The target was a plasmid stabilization protein from Bacillota: MEIENAAERDMYNILSYITETLKEPASALRLYTSIKEQIVKLSTMPERNSIVDDQPYASIGVRRLFIENYVLFYVIDEPVLTVHIIRVLYNRREWHSLLGELNERRAK

The starting nanobody, numbered sequentially, was: QVQLVESGGGMVQPGGSLRLSCAASGFSLSTYLMAWVRRAPGKGPEWVSTIFVLLGVTYYADSVKGRFTISRDNAKNTLYLQMNSLKPEDTALYYCARQASLFFFNIGRFFDYWGQGTQVTVSS

Backbone model:
């Protein structure tokens, strides 16, 4: 299991926003706990979540996992069976542009 | 410049208590997992406790659960370790350390900055 730097920053920014801006530390704790549980589940059955519909992300195998109002995006590095968590974003239609940098890293 | 300065060590009888402090400078504790690590005479480093400072989520080694409490004061940028019911095997040099990663599967691993340590001695 690998968490890429962008996903780490996403998770911190989300938790910090909920805790410090929204003043809802209990909600941030619940989200953190949910993220932990879902990441552990990915370690045992990473293919259970569908590949996204959108190109070019579908071609490079980007999968999504819904956690509350957030979406965790990941790829499976099949030669070593390692899950790479690449982004965690609020579940809105605008997330497509935020995934653009992933395509450049995975393009052939 | 990242600095971690431990204090509060000393000599105490078995069953006694001490509170360790770690003053941090050059970074905010709230962006990190912060840890206490100890080194007993003739032994390698042993992880003691970690806190995710932003959320206050705590983790403990089995050997100290129920006896030690990690906490922080974000306004003072200071980490604490309250040690109760101290035993002779708790005798060690105690270090404050910063974890290199934010995540729970790295608890007790991959420290990028350390303090110089504070000595805790538990003896009759």
């Amino acid at each position: 299991m690998e968490i890429e730097n962008a996903a780490e920053r996403d998770m911190y920014n989300i938790l910090s926003y909920i805790t410090e801006t929204l003043k809802e530390p209990a909600s941030a704790l619940r989200l953190y706990t949910s993220i932990k549980e879902q990441i552990v589940k990915l370690s045992t059955m990473p293919e259970r979540n569908s590949i996204v519909d959108d190109q070019p992300y579908a071609s490079i195998g980007v999968r999504r996992l819904f956690i509350e109002n957030y979406v965790l995006f990941y790829v499976i590095d099949e030669p070593v069976l390692t899950v790479h968590i690449i982004r965690v974003l609020y579940n809105r239609r605008e997330w497509h542009s935020l995934l653009g940098e992933l395509n450049e890293r995975r393009a052939k | 410049q990242v600095q971690l300065v431990e204090s509060g060590g000393g000599m105490v009888q078995p069953g006694g208590s001490l509170r360790l402090s770690c003053a941090a400078s050059g970074f905010s504790l709230s962006t990190y997992l912060m840890a206490w690590v100890r080194r007993a005479p003739g032994k390698g480093p042993e992880w003691v406790s970690t806190i995710f400072v932003l959320l206050g989520v705590t983790y403990y080694a089995d050997s100290v659960k129920g006896r030690f409490t990690i906490s922080r004061d974000n306004a003072k940028n200071t980490l604490y370790l309250q040690m109760n019911s101290l035993k002779p095997e708790d005798t060690a040099l105690y270090y404050c350390a910063r974890q290199a990663s934010l995540f729970f599967f790295n608890i007790g691993r991959f420290f990028d900055y350390w303090g110089q340590g504070t000595q805790v001695t538990v003896s009759s």

All structures and changes in binding described here were computed, and none was measured.

The first step, Y32H/F104A, ranked better than the start and became the baseline. Binder position 32, in CDR1, made no stable contact before or after. In CDR3, alanine gave up Phe104's packing against target Lys36, Ile39 and Val40. Binder Tyr59 lost its hydrogen bonds, while Leu55 reached target Leu29 and the Leu102 backbone bonded to target Tyr32. This rearrangement may explain the gain, but neither mutation could be credited alone.

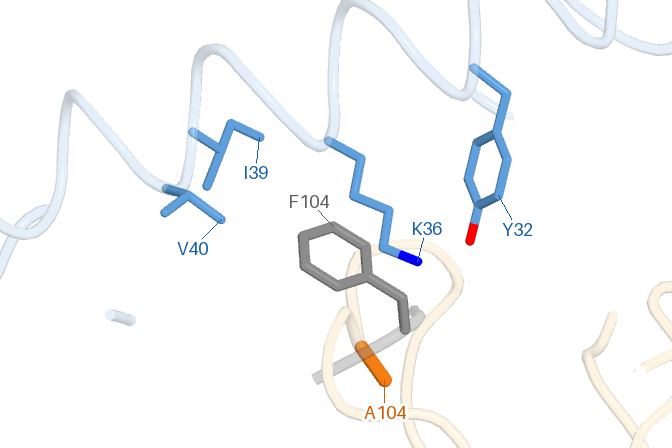
F104A, with the old side chain gray, the new one orange, and target Tyr32, Lys36, Ile39 and Val40 blue. These views use one predicted model apiece and draw its polar contacts as dashes; the text follows the consensus of the predictions, so the two can differ.

F103H decreased predicted affinity. This CDR3 phenylalanine had lain in a largely hydrophobic patch including target Ile3, Met11, Ile39 and Ile85. Histidine only grazed target Asn5 and Glu8, and the binder shifted, suggesting that a polar ring suited the patch poorly.

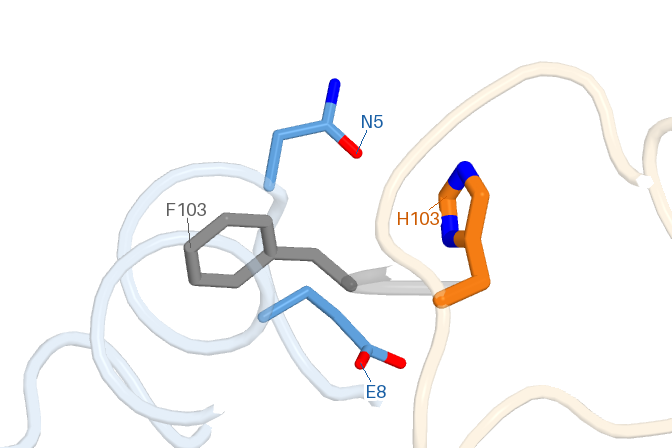
F103H near target Asn5 and Glu8, with the old binder overlaid on the new pose.

F103K was predicted to be severely damaging. No reliable binding arrangement emerged, but burying a charge among the same nonpolar side chains would probably be costly.

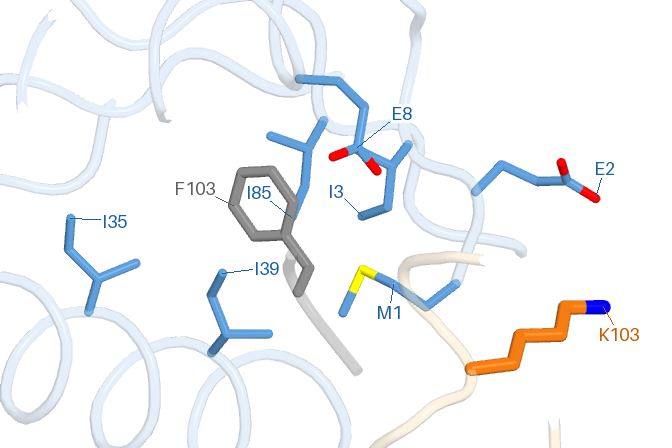
F103K overlaid on the earlier pose, near target Ile3, Ile35, Ile39 and Ile85.

L33E, in CDR1, ranked far worse. Leucine had only brushed target Tyr32, and the variant could not be placed with confidence, so the contacts left the penalty unexplained.

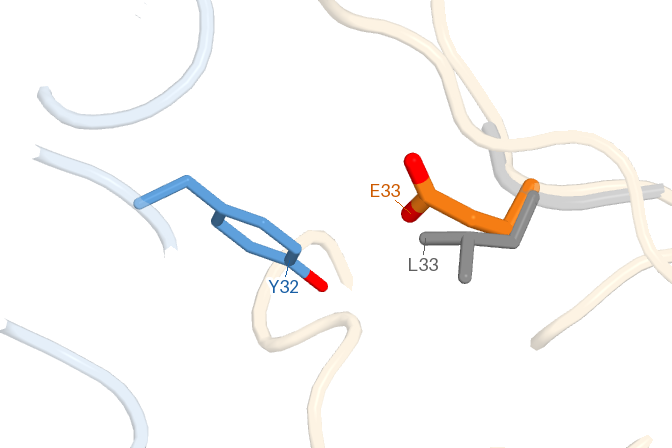
L33E overlaid on the earlier pose, beside target Tyr32.

F103L/F105L was predicted to be tolerated, but was not adopted. Binder Leu103 retained target Ile3, Met11 and Ile39, while position 105 kept target Ile39 and exchanged Lys36 for Val40. Hydrophobic character apparently mattered more here than aromatic rings.

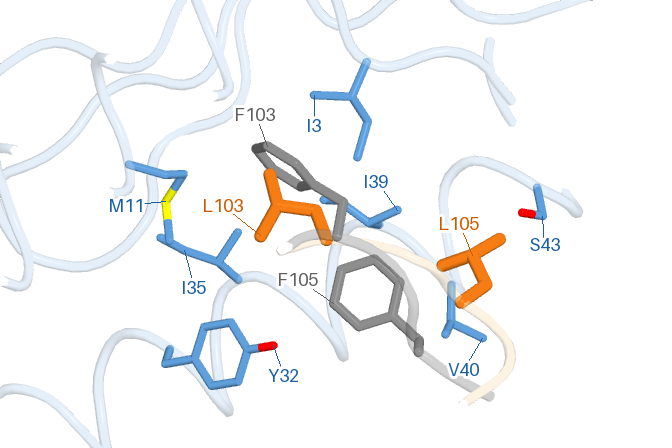
F103L/F105L among target Ile3, Met11, Ile39 and Val40.

With L33W, predicted affinity fell sharply. Tryptophan packed against target Tyr32, but binder Phe52 lost its hold on both that tyrosine and target Leu15. The bulky indole may have displaced a useful neighbor, a loss that new contacts elsewhere in CDR2 did not appear to repay.

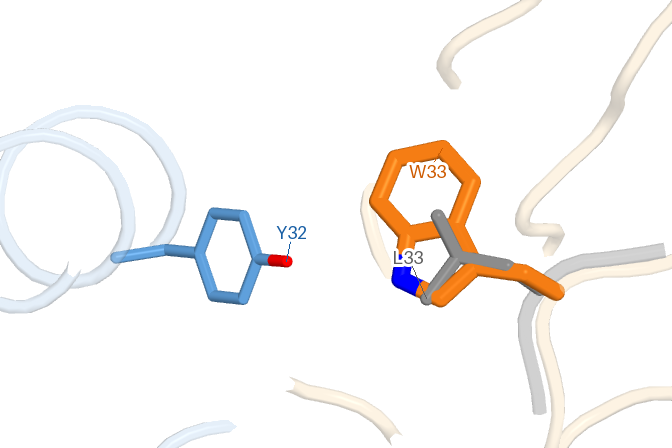
L33W beside target Tyr32.

L102F, in CDR3, was expected to hurt. Leucine had rested against target Met11 and Tyr12 while its backbone hydrogen-bonded to target Glu8 and Tyr32. Phenylalanine touched Glu8 and Met11 but lost Tyr12 and the backbone bonds, a likely source of the penalty.

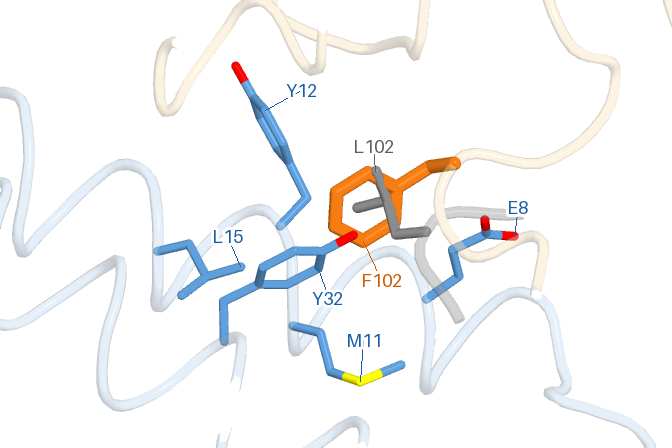
L102F with target Glu8, Met11, Tyr12 and Tyr32.

L102Y ranked level with the baseline, which kept its leucine. Tyrosine preserved the backbone bonds and the packing against target Met11 and Tyr12. There was thus room for a ring, and the contrast with phenylalanine suggested that holding the backbone in place counted for more than size.

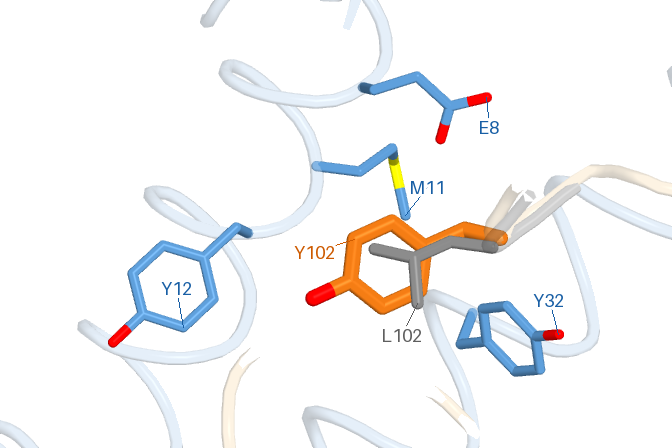
L102Y with target Glu8, Met11, Tyr12 and Tyr32.

L54D/L102I was predicted to be highly damaging, and gave no dependable complex. Binder Leu54, in CDR2, had lain along a target helix at Tyr12, Leu15, Ser16 and Glu20. Aspartate might have been repelled by Glu20, or the branching of isoleucine might have disturbed the backbone bonds at binder position 102; the effects could not be separated.

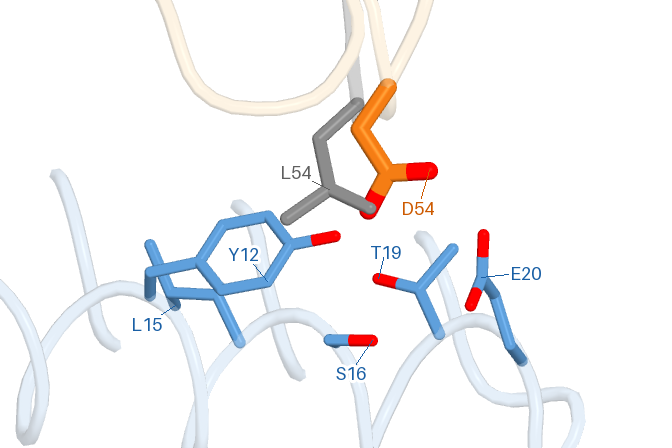
L54D overlaid on the earlier pose, near target Tyr12, Leu15, Ser16 and Glu20.

S30H/L54F ranked far below the baseline. Binder Ser30 had only skimmed target Tyr12, whereas Leu54 fitted closely against the helix. Crowding by the larger rings was plausible, although the variant's placement was too uncertain to show it.

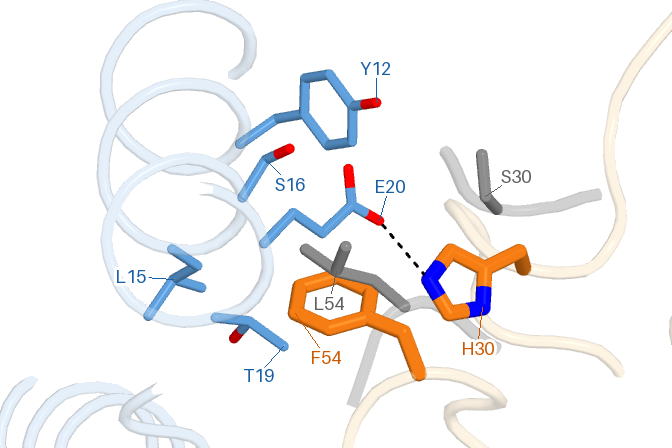
S30H/L54F near target Tyr12, Leu15, Ser16 and Glu20.

T31S/N106D increased predicted affinity, and both mutations were carried forward. Serine kept threonine's contact with target Tyr12. In CDR3, Asn106 had lacked a steady partner, but aspartate formed a salt bridge with target Lys36. Binder Ile107 also gained target Met1, while Phe105 left target Ile39. The charge pair was the likeliest benefit, though it was not tested alone.

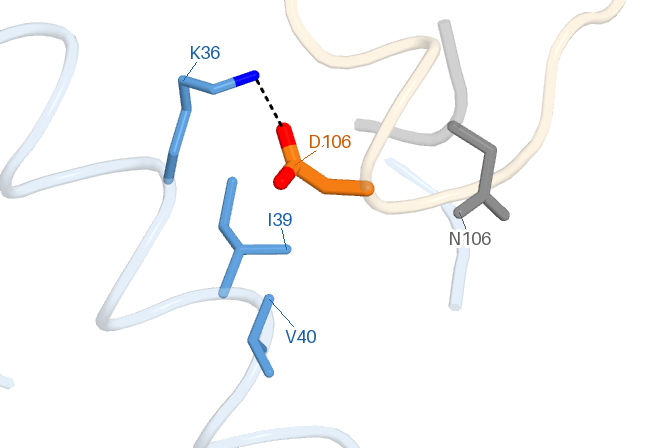
N106D near target Lys36, Ile39 and Val40, with the old binder overlaid on the new pose.

F110G was predicted to be advantageous and joined the baseline. Neither residue made lasting contact with the target, so direct interactions did not explain the gain. Glycine may have let CDR3 settle more comfortably.

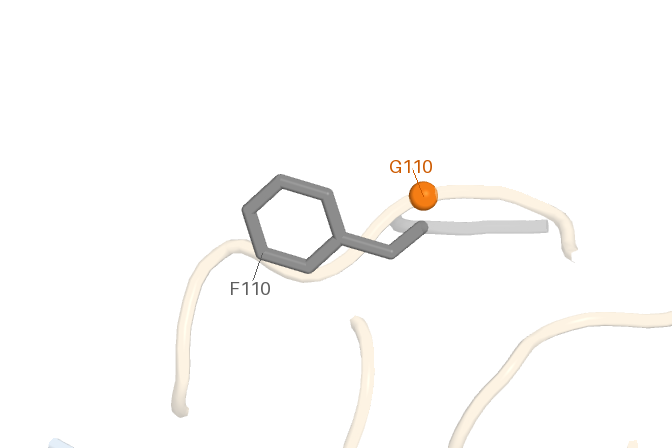
F110G, with no target residue close enough to be drawn.

S30I/F103L left predicted affinity about unchanged and was not kept. Binder Ile30 stayed at the fringe, near target Tyr12 and Glu20. Leu103 lost target Tyr32 but retained Ile3, Met11, Ile35, Lys36 and Ile39, again suggesting that an aliphatic side chain could serve this patch.

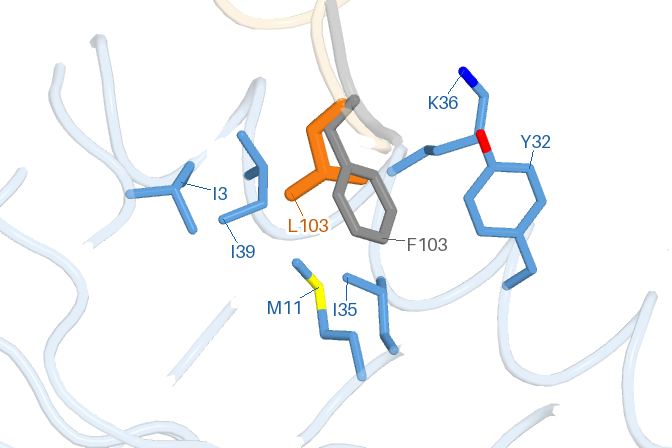
F103L among target Ile3, Met11, Tyr32, Ile35, Lys36 and Ile39.

L54N/D106W was expected to hurt considerably. Asparagine replaced leucine's broad packing along the helix with a hydrogen bond to target Ser16. Tryptophan still touched target Lys36 and bonded to Tyr32, but could not form the salt bridge. The new hydrogen bonds seemed poor compensation for the lost nonpolar contact and charge pairing.

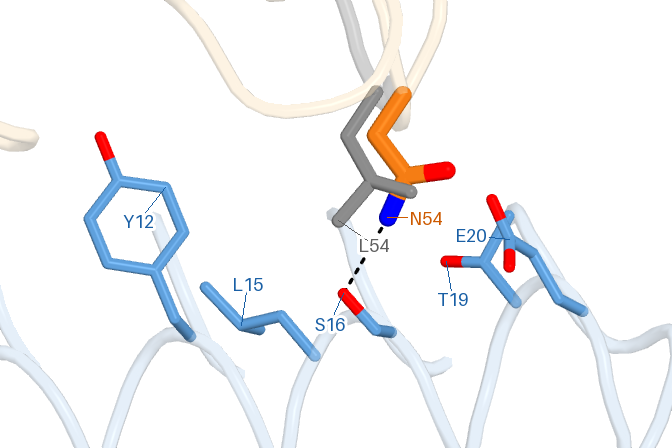
L54N beside target Tyr12, Leu15, Ser16, Thr19 and Glu20.

I107L/R109Y, in CDR3, ranked worse. Leucine kept target Met1 and Ile3 and added Ile39, while tyrosine traded arginine's salt bridge with target Glu2 for a hydrogen bond to the Met1 backbone. The lost charge pair was a plausible cause, although neither mutation was isolated.

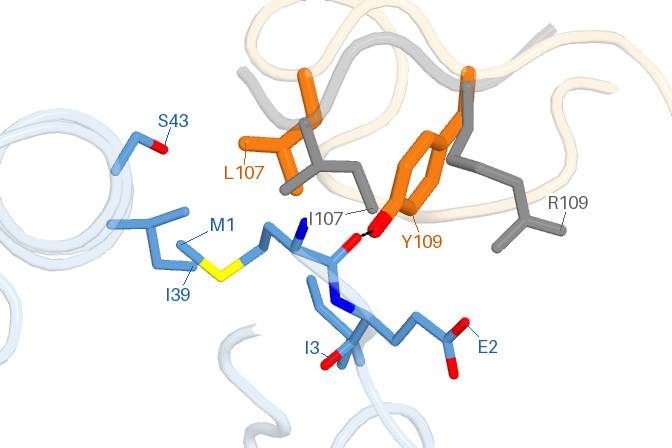
I107L/R109Y with target Met1, Glu2, Ile3 and Ile39.

L102K/D106M brought a large decrease in predicted affinity. Lysine lost the backbone bonds and scarcely reached target Glu8, and methionine did not engage target Lys36. Binder Phe103 and Ile107 also shed contacts, as though much of CDR3 had loosened.

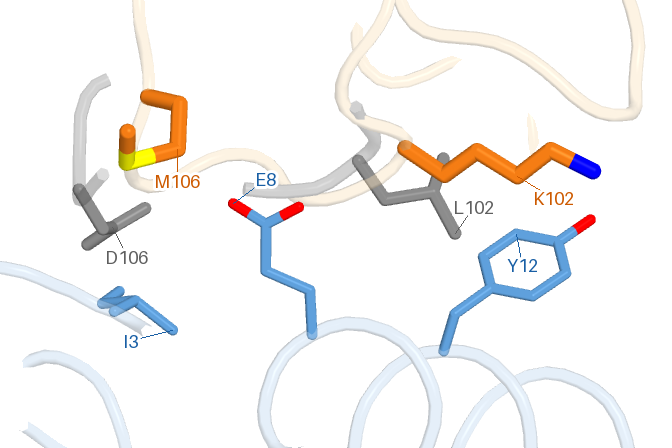
L102K/D106M near target Ile3, Glu8 and Tyr12, with the old binder overlaid on the new pose.

L55W/L102M was predicted to be very damaging. Binder Leu55, in CDR2, had nestled against target Ala28 and Tyr32, where tryptophan may have been too large. Without a trustworthy model of the complex, a contribution from methionine remained equally possible.

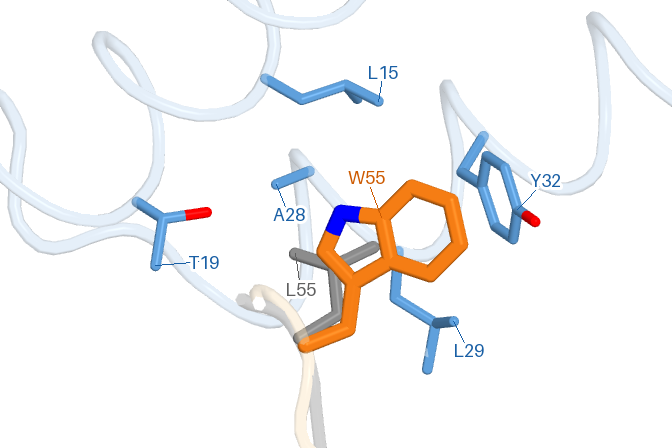
L55W overlaid on the earlier pose, near target Ala28, Leu29 and Tyr32.

L54H/Y59F ranked much worse, and its binding geometry was unresolved. Binder Tyr59 had by then been only lightly touching target Tyr32 and Lys36. Suspicion therefore fell on replacing the well-packed Leu54 with a polar ring, though the pair could not establish this.

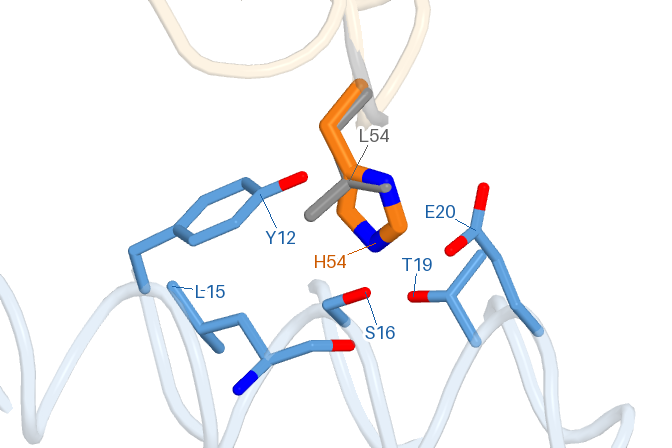
L54H overlaid on the earlier pose, near target Tyr12, Leu15, Ser16 and Glu20.

L55Y lowered predicted affinity steeply. No convincing arrangement replaced leucine's fit against target Ala28 and Tyr32. As a single mutation, it strengthened the inference that this site had little room for a large aromatic side chain.

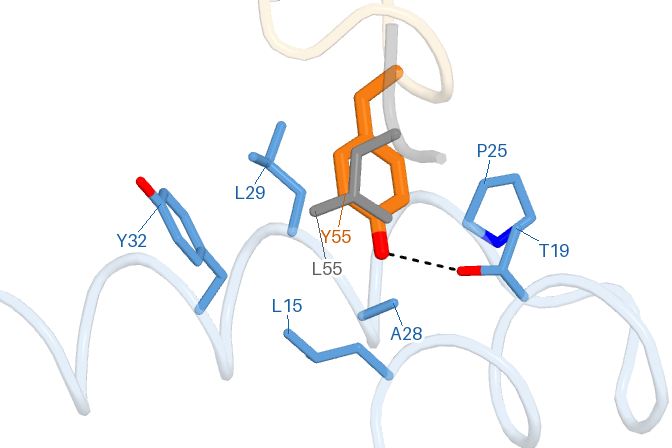
L55Y near target Pro25, Ala28, Leu29 and Tyr32.

The best design carried T31S/Y32H/F104A/N106D/F110G and ranked far better than the start, with moderate confidence in its predicted interface. Its sequence was: QVQLVESGGGMVQPGGSLRLSCAASGFSLSSHLMAWVRRAPGKGPEWVSTIFVLLGVTYYADSVKGRFTISRDNAKNTLYLQMNSLKPEDTALYYCARQASLFAFDIGRGFDYWGQGTQVTVSS

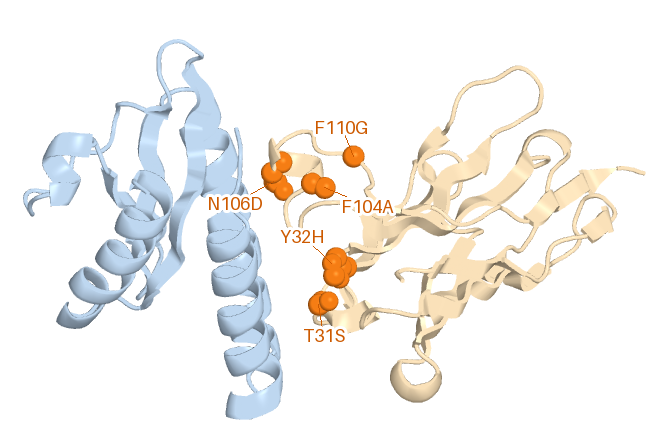
The final complex, with the target pale blue, the binder pale orange and the mutated side chains as orange spheres.

The predictions favored a hydrophobic core supported by specific polar contacts. In CDR2, binder Phe52, Leu54 and Leu55 covered the target helices around Leu15 and Tyr32, and every variant that replaced either leucine ranked far worse. In CDR3, position 103 called for a nonpolar residue, phenylalanine or leucine. Position 102 accepted leucine or tyrosine, which both preserved the backbone bonds to target Glu8 and Tyr32, next to the bond from binder Ser101 to Glu8. Around this core, the preferred design set binder Ile107 against target Met1 and Ile3, Asp106 against target Lys36, and Arg109 against target Glu2. It also carried small residues at binder positions 104 and 110. The predictions argued against histidine or lysine at 103, phenylalanine at 102, large aromatics at 55, glutamate or tryptophan at 33, and changes that sacrificed either salt bridge.